Near the end of the target's last helix sits an aspartate, and the starting antibody gathered its VH loops around that negative charge. The target is a DUF305 domain-containing protein from a Gemmatimonadota bacterium, and the binder is an antibody Fv. All the structures and binding effects described here came from computer prediction, and none was measured at the bench.

Target sequence: MKRSYSPVLLLSAFAVSLASCGGAARSAADLEALAARNRQGHSPADVRFMANMIPHHAQAVLFAGWAESHEASSSIQIFCARMVVAQRDEIVTMRSWLLERDEPAPPAEYSRMRMPADTDHHAMSGMLTEAQLNELDNARGADFDRLFLKYMITHHEGALAMVDELFSSYGGAQNDFIFKLASDMYADQTTEIEHMQVILDTYEPGW

Starting design: VH: DVQLQESGPGLVKPSQSLSLTCSVTGYSIIDIYNLNWIRQFPGNKLEWMGYIRREGKTYYNPSLKNRVSITRDTSKNQFFLKLNSVTAEDTARYYCTRIRDKGMYWGQGTLVTVSA VL: DIVMTQSQKFMSTSVGDRVSITCKASQNVLNLLAWYQQKPGQSPKLLIYSASNRYTGVPDRFTGSGSGTDFTLTINNMKSEDLADYFCQQFFSLPLTFGAGTKLELK

A model of the two together, with the target as the first chain:
Amino acid sequence: MKRSYSPVLLLSAFAVSLASCGGAARSAADLEALAARNRQGHSPADVRFMANMIPHHAQAVLFAGWAESHEASSSIQIFCARMVVAQRDEIVTMRSWLLERDEPAPPAEYSRMRMPADTDHHAMSGMLTEAQLNELDNARGADFDRLFLKYMITHHEGALAMVDELFSSYGGAQNDFIFKLASDMYADQTTEIEHMQVILDTYEPGW
Amino acid sequence: DVQLQESGPGLVKPSQSLSLTCSVTGYSIIDIYNLNWIRQFPGNKLEWMGYIRREGKTYYNPSLKNRVSITRDTSKNQFFLKLNSVTAEDTARYYCTRIRDKGMYWGQGTLVTVSA
Amino acid sequence: DIVMTQSQKFMSTSVGDRVSITCKASQNVLNLLAWYQQKPGQSPKLLIYSASNRYTGVPDRFTGSGSGTDFTLTINNMKSEDLADYFCQQFFSLPLTFGAGTKLELK
């Protein structure tokens, strides 16, 4: 469940405006901004989860989006189309959550040309390397299907690990919204892994 | 041609265990992603009982309440069904199957009757 | 569990007829649906995969259609060798589940 903040949460802009009124942290807007942040209740673990899950989802959107152009079977194309919509919706949700809290929000789209070395995708678990993306991008038909399923299952398992890390981190998911978002994501990703495994089982062993 | 052939006792007493063997010829079971057991009751209803994947992990129909186990012996190219604590309601024709080309391929089936 | 419903248990038909057998899934299974034909005393045989693709050697009088929750197997120009039980089965979620079957009978 997603709760939009009322116009009152534009207090960040209002607080910035009132902070220019000169007093130290004593302005009414500064005090209200601090109180609003305390009332929302979130942790560094929550911010890290949201910030890391966005590029994780964005990568899934990228290579799931190749299904039609790469001659995937009709089953894979249907599955990918639904996944892309759901993952994009979650990206919007996570970006909005960060922006409403004046936290940096990673881009909604995955860029293969702008992967900084210090954002180690191996640490985010299950993300495809550039070599793996190239391998998948070069695959067609049944070869695409098998590689897509293999890589997307691993990618989803990484998302489950990221949710587990959130729940085991100090202060993680103490907010009802974050707890519900992460729990729903875990359930949905688990179900999708099962579906992808059933589909993969319909292909001849290739490796 | 891959062949699946079920074998085992045709009659089992209530409360005992049912044990069946599926012998596979024409292909190595280490190259098959999943091997299933499916049963067909009197009246034709089909029930998927579970499968074992190439890596050895098993998945079972929850309706069987943990009474079922599936194992394999790759050196004999066989896989097995065990169903514990049987009742007359387990009377059925039992098939071993494999998935290929997005569909199931069935053995001949073996009738198992559970009766005192 | 995904319940697969074949609402007609029996269908009376004649040679040469067009026959349509329906299957309804309790939830969206995409096109991950197979149809099997079972003749008396035989094992089920794959007929249609992925809702609409005929398996090798299946005559073109058999067509599958539908996606999501509503699926149909159509037999055009029905022949006597087509008298059998027909089952649908979903490949979307475990446990794998089957329809109860539809038996074609002569009028």
């Amino acid at each position: 469940m997603k709760r939009s903040y009322s116009p009152v949460l534009l207090l960040s802009a209002f607080a910035v405006s009132l902070a220019s009124c000169g007093g130290a942290a004593r302005s009414a807007a500064d005090l209200e901004a601090l109180a609003a942040r305390n009332r929302q209740g979130h942790s560094p673990a929550d911010v890290r989860f949201m910030a890391n899950m966005i590029p994780h989802h964005a990568q899934a959107v990228l290579f799931a989006g190749w299904a039609e152009s790469h001659e995937a079977s009709s089953s894979i194309q249907i599955f990918c189309a639904r996944m892309v919509v759901a993952q994009r919706d979650e990206i919007v949700t996570m970006r909005s959550w960060l922006l409403e809290r004046d936290e940096p929000a990673p881009p909604a789209e995955y860029s293969r040309m702008r992967m900084p070395a210090d954002t180690d995708h191996h640490a985010m678990s299950g993300m495809l390397t550039e070599a793996q993306l190239n391998e998948l991008d070069n695959a067609r038909g049944a070869d695409f299907d098998r590689l897509f399923l293999k890589y997307m299952i691993t990618h989803h398992e990484g998302a489950l690990a990221m949710v587990d890390e959130l729940f085991s981190s100090y202060g993680g998911a103490q907010n009802d919204f974050i707890f519900k978002l992460a729990s729903d994501m875990y359930a949905d990703q688990t179900t999708e892994i099962e579906h992808m495994q059933v589909i993969l089982d319909t292909y001849e062993p290739g490796w | 041609d891959v062949q699946l052939q079920e074998s085992g006792p045709g009659l089992v007493k209530p409360s005992q265990s049912l044990s069946l063997t599926c012998s596979v010829t024409g292909y190595s079971i280490i190259d098959i992603y999943n091997l299933n057991w499916i049963r067909q009751f009197p009246g034709n209803k089909l029930e998927w009982m579970g499968y074992i994947r190439r890596e050895g992990k098993t998945y079972y129909n929850p309706s069987l309440k943990n009474r079922v186990s599936i194992t394999r012996d790759t050196s004999k190219n066989q896989f097995f069904l065990k169903l514990n604590s049987v009742t007359a309601e387990d009377t059925a024709r039992y098939y071993c199957t494999r998935i290929r080309d997005k569909g199931m391929y069935w053995g001949q089936g073996t009738l198992v009757t559970v009766s005192a | 569990d995904i319940v697969m419903t074949q609402s007609q248990k029996f269908m009376s038909t004649s040679v040469g007829d067009r026959v349509s057998i329906t299957c309804k899934a309790s939830q969206n299974v995409l096109n991950l649906l197979a149809w099997y034909q079972q003749k008396p005393g035989q094992s089920p045989k794959l007929l249609i995969y992925s809702a609409s693709n005929r398996y090798t050697g299946v005559p073109d009088r058999f067509t599958g259609s539908g996606s999501g929750t509503d699926f149909t197997l159509t037999i055009n120009n029905m022949k006597s060798e087509d008298l059998a039980d027909y089952f649908c089965q979903q490949f979307f979620s475990l446990p794998l589940t089957f329809g109860a079957g539809t038996k074609l009978e002569l009028k």

Numbering runs sequentially along each chain. Antibody residues are marked VH or VL, and unmarked residues belong to the target.

In the starting model, VH faced that aspartate, Asp201, and the tail after it. VL bridged the same helix, from His195 to Ile199, and another running from Ser74 to Arg82. Each mutant was built on, and compared with, the best design so far, called the working design.

## A hydroxyl in CDR-L3

Swapping VL Phe92 to Tyr sharply reduced predicted binding. The phenylalanine had rested against His195 and hydrogen bonded to it through a backbone atom. Tyrosine adds only a hydroxyl, yet the mutant could not be placed reliably on the target. The extra polar tip may have lacked room or a partner, though no dependable structure was available to show it.

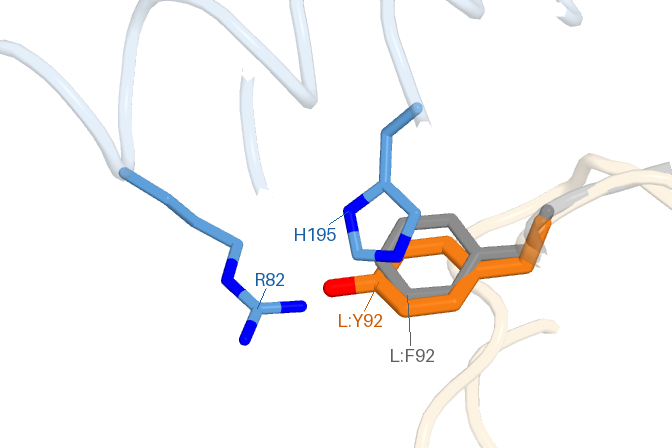
VL Phe92 to Tyr, overlaid on the earlier pose near Arg82 and His195, with the old side chain gray, the new one orange and target residues blue. Here and below, any dashes link polar atoms that lie close in one sampled model; the text counts only contacts that most of the models share.

## Histidine in CDR-H3

With VH Arg100 to His, predicted binding was greatly reduced. The arginine had lain along Glu204 and formed a salt bridge with it. Histidine is shorter and mostly neutral, so it probably offered the acidic tail neither the same reach nor the same charge. The mutant's binding mode was left uncertain.

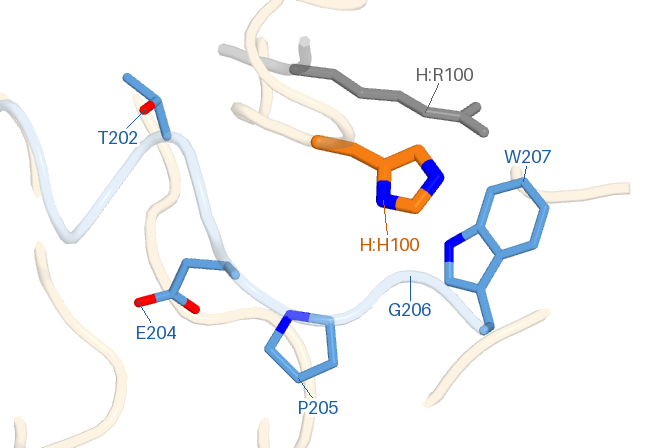
VH Arg100 to His, shown with Thr202, Glu204, Pro205, Gly206 and Trp207.

## Proline and alanine

This mutant combined VH Asp101 to Pro with VL Phe91 to Ala, and predicted binding dropped steeply. The aspartate had only grazed Thr202, while the phenylalanine had covered Val198. No trustworthy complex emerged. Proline could have distorted CDR-H3, and alanine could have left a hydrophobic surface bare, but the pair did not separate those possibilities.

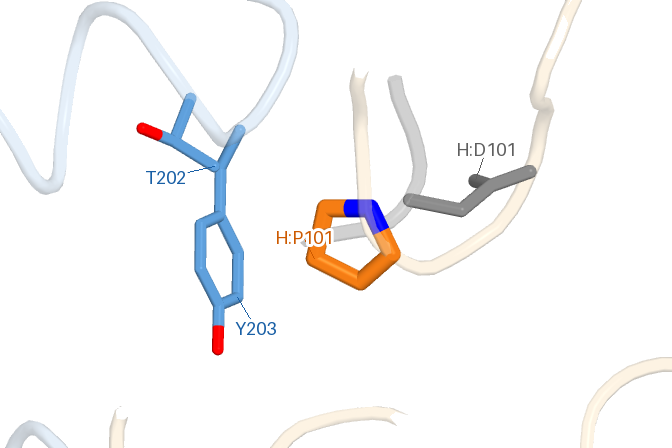
VH Asp101 to Pro beside Thr202 and Tyr203.

## An acid in CDR-L1

VL Asn31 to Asp improved predicted binding. The asparagine had hydrogen bonded to Ser74 and Ser75 and sat against the latter, and the aspartate did the same, so the contacts alone did not explain the gain. The two side chains are nearly identical in shape, but a charged carboxylate may accept stronger hydrogen bonds from serines. The swap entered the working design.

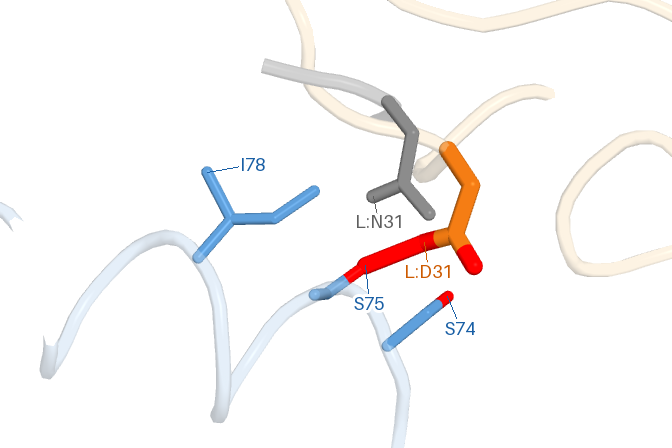
VL Asn31 to Asp next to Ser74, Ser75 and Ile78.

## Threonine and histidine in VH

Together, VH Asn34 to Thr and VH Lys102 to His improved predicted binding. At VH position 34, a hydrogen bond to the backbone of Asp201 gave way to packing against that residue. VH His102 kept the lysine's backbone-to-backbone bond with Thr202 and its packing on Thr202 and Tyr203, while trading a hydrogen bond to Tyr203 for one to Thr202.

A compact ring that can both pack and hydrogen bond plausibly suited the end of the helix, although either swap could have supplied the gain. Both were carried forward.

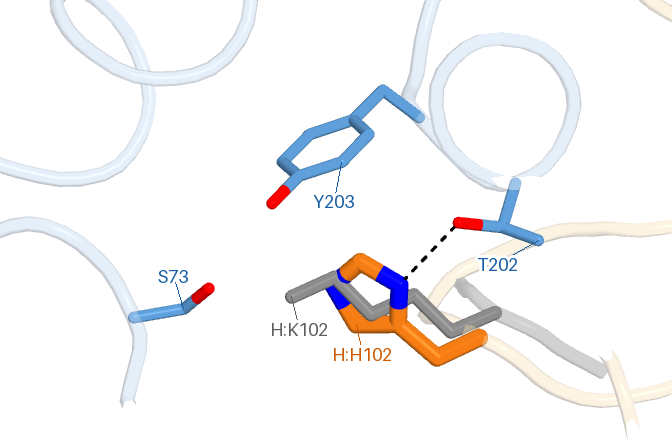
VH Lys102 to His with Ser73, Thr202 and Tyr203.

## A phenylalanine in each chain

Predicted binding was much reduced by VH Tyr51 to Phe paired with VL Leu30 to Phe. The tyrosine had hydrogen bonded to Asp201, which phenylalanine cannot do, and the leucine had nestled against Ile78 and Phe79. The mutant had no convincing placement. A bulkier ring might have crowded that hydrophobic patch, but the VL swap was not tested apart from the VH one.

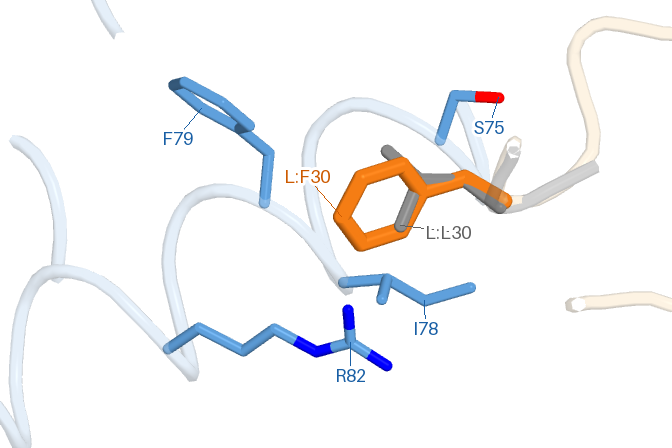
VL Leu30 to Phe, superimposed on the earlier pose with Ser75, Ile78, Phe79 and Arg82.

## One carbon longer, one shorter

VL Asp31 to Glu, made alongside VL Leu94 to Val, reduced predicted binding. The glutamate still hydrogen bonded to Ser74 and, through a backbone atom, to Ser75, but lost the aspartate's packing against both. The valine scarcely reached Val198, where the leucine had made solid contact. VL Leu30 also slipped off Phe79. Each swap preserved the chemistry, which suggested that side chain length mattered at one or both positions.

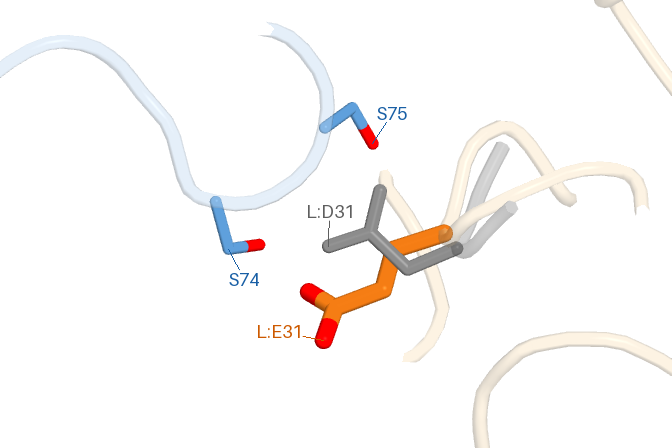
VL Asp31 to Glu facing Ser74 and Ser75.

## Proline and glycine in VH

The swaps VH Tyr33 to Pro and VH His102 to Gly caused a large reduction in predicted binding. In the working design, the tyrosine lay against Tyr203 and Pro205, whereas the proline met Glu204 and Pro205. Glycine retained the backbone bond to Thr202 but gave up the histidine's other hydrogen bond and its packing. VL Leu30 again lost Phe79.

Neither replacement reached Tyr203, so uncovering that ring was one likely cost. Both residues can also change how a loop folds.

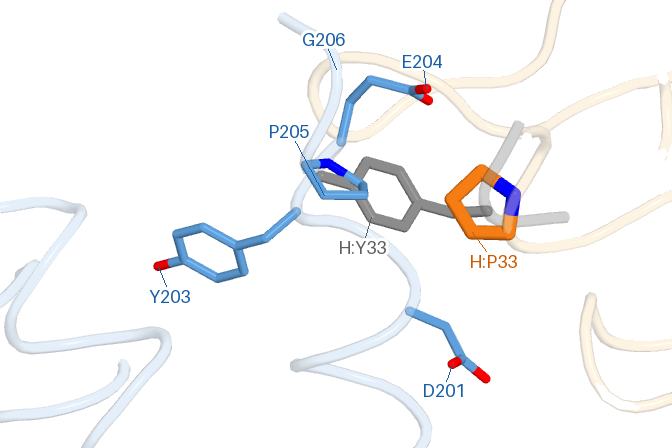
VH Tyr33 to Pro along Asp201, Tyr203, Glu204, Pro205 and Gly206.

## Valine in CDR-L1

VL Leu32 to Val left predicted binding essentially unchanged. The leucine had spanned Ser75 and Ile199, and the shorter valine touched only Ile199. The hydrophobic contact therefore seemed the more useful part of this position's job. The working design kept leucine.

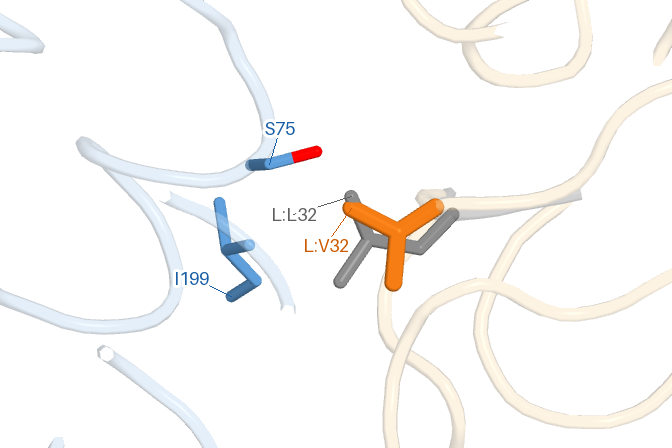
VL Leu32 to Val with Ser75 and Ile199.

## Branched side chains in VH

When VH Tyr33 to Val was combined with VH His102 to Ile, predicted binding was heavily reduced. The original rings had packed around Thr202, Tyr203 and Pro205, and the mutant's position on the target could not be established. Valine and isoleucine offer neither a flat face nor a side chain hydrogen bond, so hydrophobicity alone appeared insufficient. These positions were again changed together, leaving their separate contributions unknown.

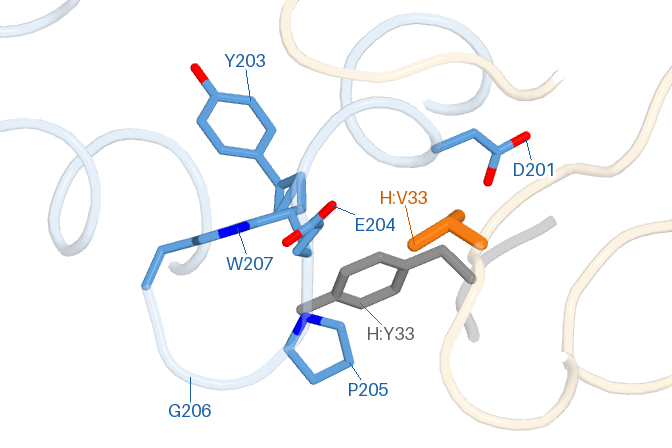
VH Tyr33 to Val near Asp201 and the stretch from Tyr203 to Trp207.

## Leucine in CDR-H2

On its own, VH Tyr51 to Leu improved predicted binding. The tyrosine's hydrogen bond to Asp201 disappeared, and the leucine hardly contacted that residue. Its neighbours filled in: VH Thr34 gained a hydrogen bond to Asp201, VH Ile99 packed against it, and VH Arg100 settled against Trp207.

The smaller side chain may have let the surrounding loops sit more comfortably. The tyrosine's bond was evidently dispensable, which made VL Leu30 to Phe more suspect in the earlier pair, without proving it responsible. VH Leu51 joined the working design.

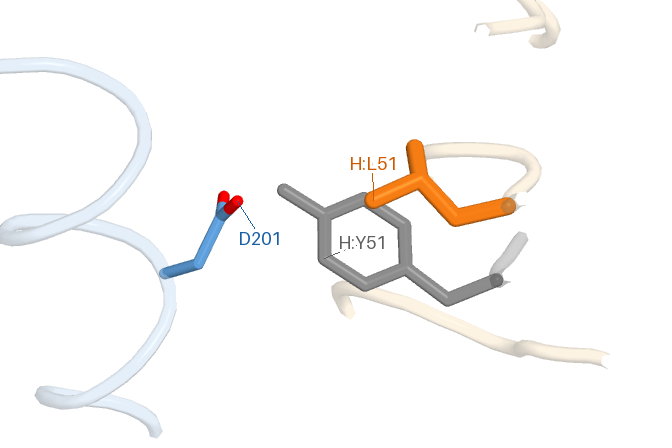
VH Tyr51 to Leu beside Asp201.

## Lysines at the rim

Predicted binding improved with VH Asp31 to Lys and VH Arg54 to Lys. VH position 31 only brushed Glu204 before and after, and VH position 54 had no consistent target contact in either form. Elsewhere, VH Tyr33 gained packing on Asp201, which lost its recent hydrogen bond from VH Thr34 and its contact with VH Ile99.

Those shifts offered no clear explanation. Replacing an acid with a base near the negatively charged tail could have helped at a distance, but that swap was never isolated. Both lysines were kept.

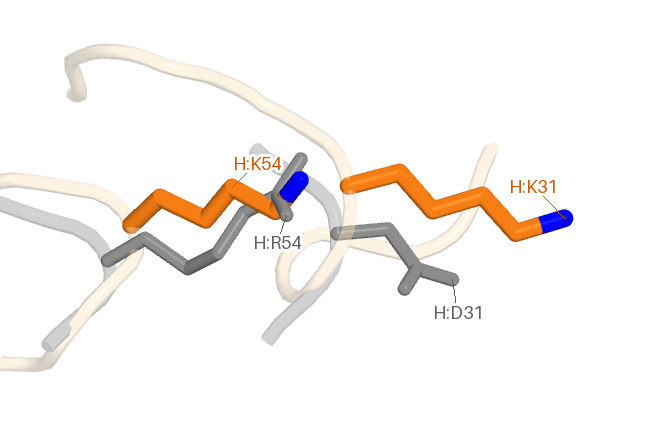
VH Asp31 to Lys and VH Arg54 to Lys, with no target residue near enough to be drawn.

## Moving the acid along CDR-L1

VL Asp31 to Ile with VL Leu32 to Asp reduced predicted binding by a wide margin. The isoleucine packed against Ser74, Ser75 and Ile78 but made none of the former hydrogen bonds. The new aspartate bonded to Ser75 and His195 while abandoning Ile199.

VH shifted too. It picked up packing on Leu200 and Asp201 and a salt bridge from VH Arg100 to Glu204, but lost backbone hydrogen bonds involving Thr202 and Glu204, along with VH Tyr27's contact with Trp207. The likely lesson was that order mattered in CDR-L1: a polar group for the serines, then a hydrophobic one for Ile199.

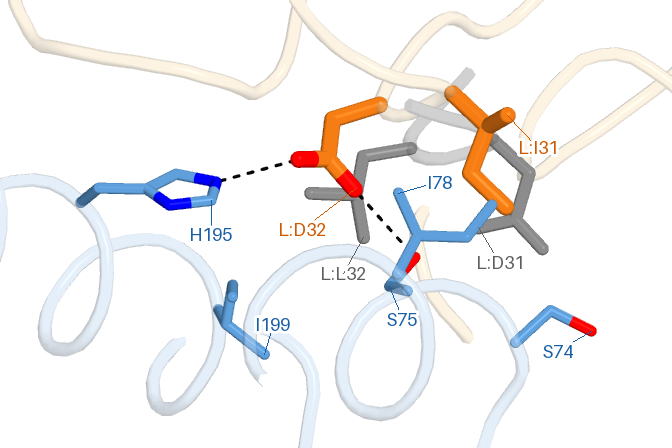
VL Asp31 to Ile and VL Leu32 to Asp among Ser74, Ser75, Ile78, His195 and Ile199.

## Revisiting VH 51 and VL 92

Pairing VH Leu51 to Tyr with VL Phe92 to Leu made no real difference to predicted binding. The tyrosine restored its hydrogen bond to Asp201, and the leucine stayed against His195 without the backbone bond. Other contacts were exchanged, with VL Leu30 reaching Arg82 and VH Tyr27 leaving Trp207.

In this combination VL position 92 tolerated a nonaromatic residue, hinting that tyrosine's trouble there had been its length or polarity. Neither swap was adopted.

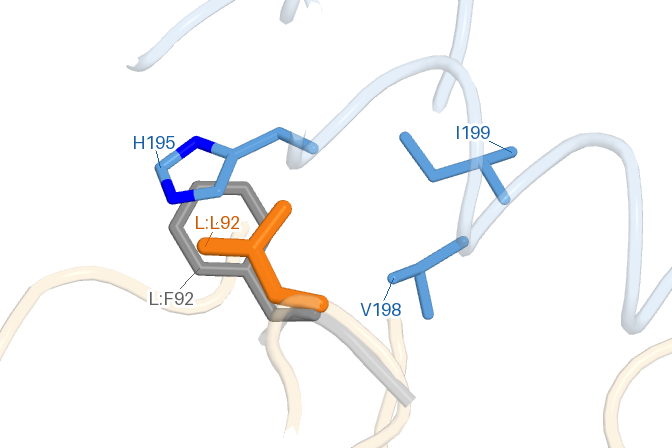
VL Phe92 to Leu with His195, Val198 and Ile199.

## Revisiting VH 51 and VL 91

Predicted binding also held roughly steady for VH Leu51 to Tyr with VL Phe91 to Leu. The tyrosine bonded to and packed against Asp201. VL Phe91 had by then come to rest on Thr202, and leucine preserved that contact, suggesting that a sizeable hydrophobic group could do the job.

VH Asp101 gained a salt bridge to Arg146, while VH Tyr27 lost Trp207 and VL Phe92 lost its backbone bond to His195. Gains and losses may have cancelled, and the working design stayed as it was.

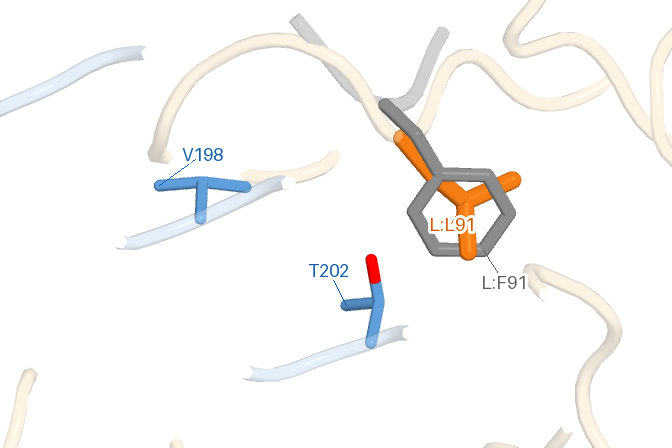
VL Phe91 to Leu next to Val198 and Thr202.

## What the target favored

The best design overall carried VL Asn31 to Asp and, in VH, Asp31 to Lys, Asn34 to Thr, Tyr51 to Leu, Arg54 to Lys and Lys102 to His. Its predicted binding was greatly improved over the start, and its interface was modelled with confidence.

Final design: VH: DVQLQESGPGLVKPSQSLSLTCSVTGYSIIKIYTLNWIRQFPGNKLEWMGLIRKEGKTYYNPSLKNRVSITRDTSKNQFFLKLNSVTAEDTARYYCTRIRDHGMYWGQGTLVTVSA VL: DIVMTQSQKFMSTSVGDRVSITCKASQNVLDLLAWYQQKPGQSPKLLIYSASNRYTGVPDRFTGSGSGTDFTLTINNMKSEDLADYFCQQFFSLPLTFGAGTKLELK

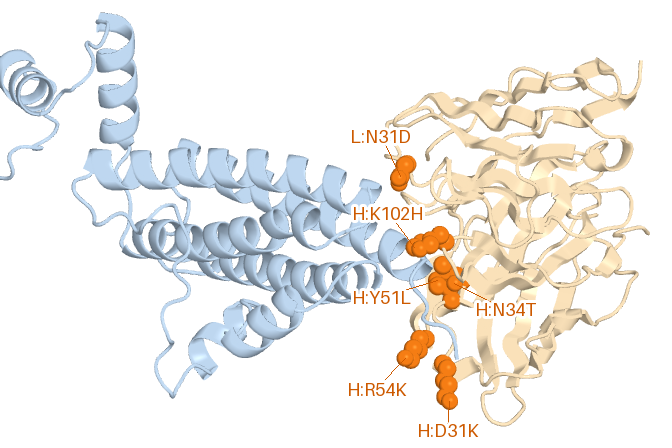
The whole final complex, with the target pale blue, the binder pale orange and side chains that differ from the start as orange spheres.

In VL, the predictions favored a short acid at position 31 for Ser74 and Ser75, flanked by aliphatic residues: leucine at 30 for Ile78 and Phe79, and leucine or valine at 32 for Ile199. CDR-L3 suited hydrophobic side chains, with phenylalanine or leucine at 91 and 92 against Thr202 and His195, and leucine at 94 against Val198.

In VH, they favored rings around the helix end and tail, with Tyr33 and His102. The target's acids were met by arginines, VH Arg53 pairing with Asp201 and VH Arg98 with Glu204, while VH Arg100 and VH Tyr27 lay against Trp207. Around Asp201, VH Thr34 and VH Leu51 were preferred even though they replaced residues that had made hydrogen bonds.

The clearest swaps to avoid were tyrosine at VL 92 and histidine at VH 100. On the less direct evidence of paired swaps, the predictions also discouraged removing the rings at VH 33 and 102, lengthening or relocating the CDR-L1 acid, enlarging VL Leu30, and combining proline at VH 101 with alanine at VL 91.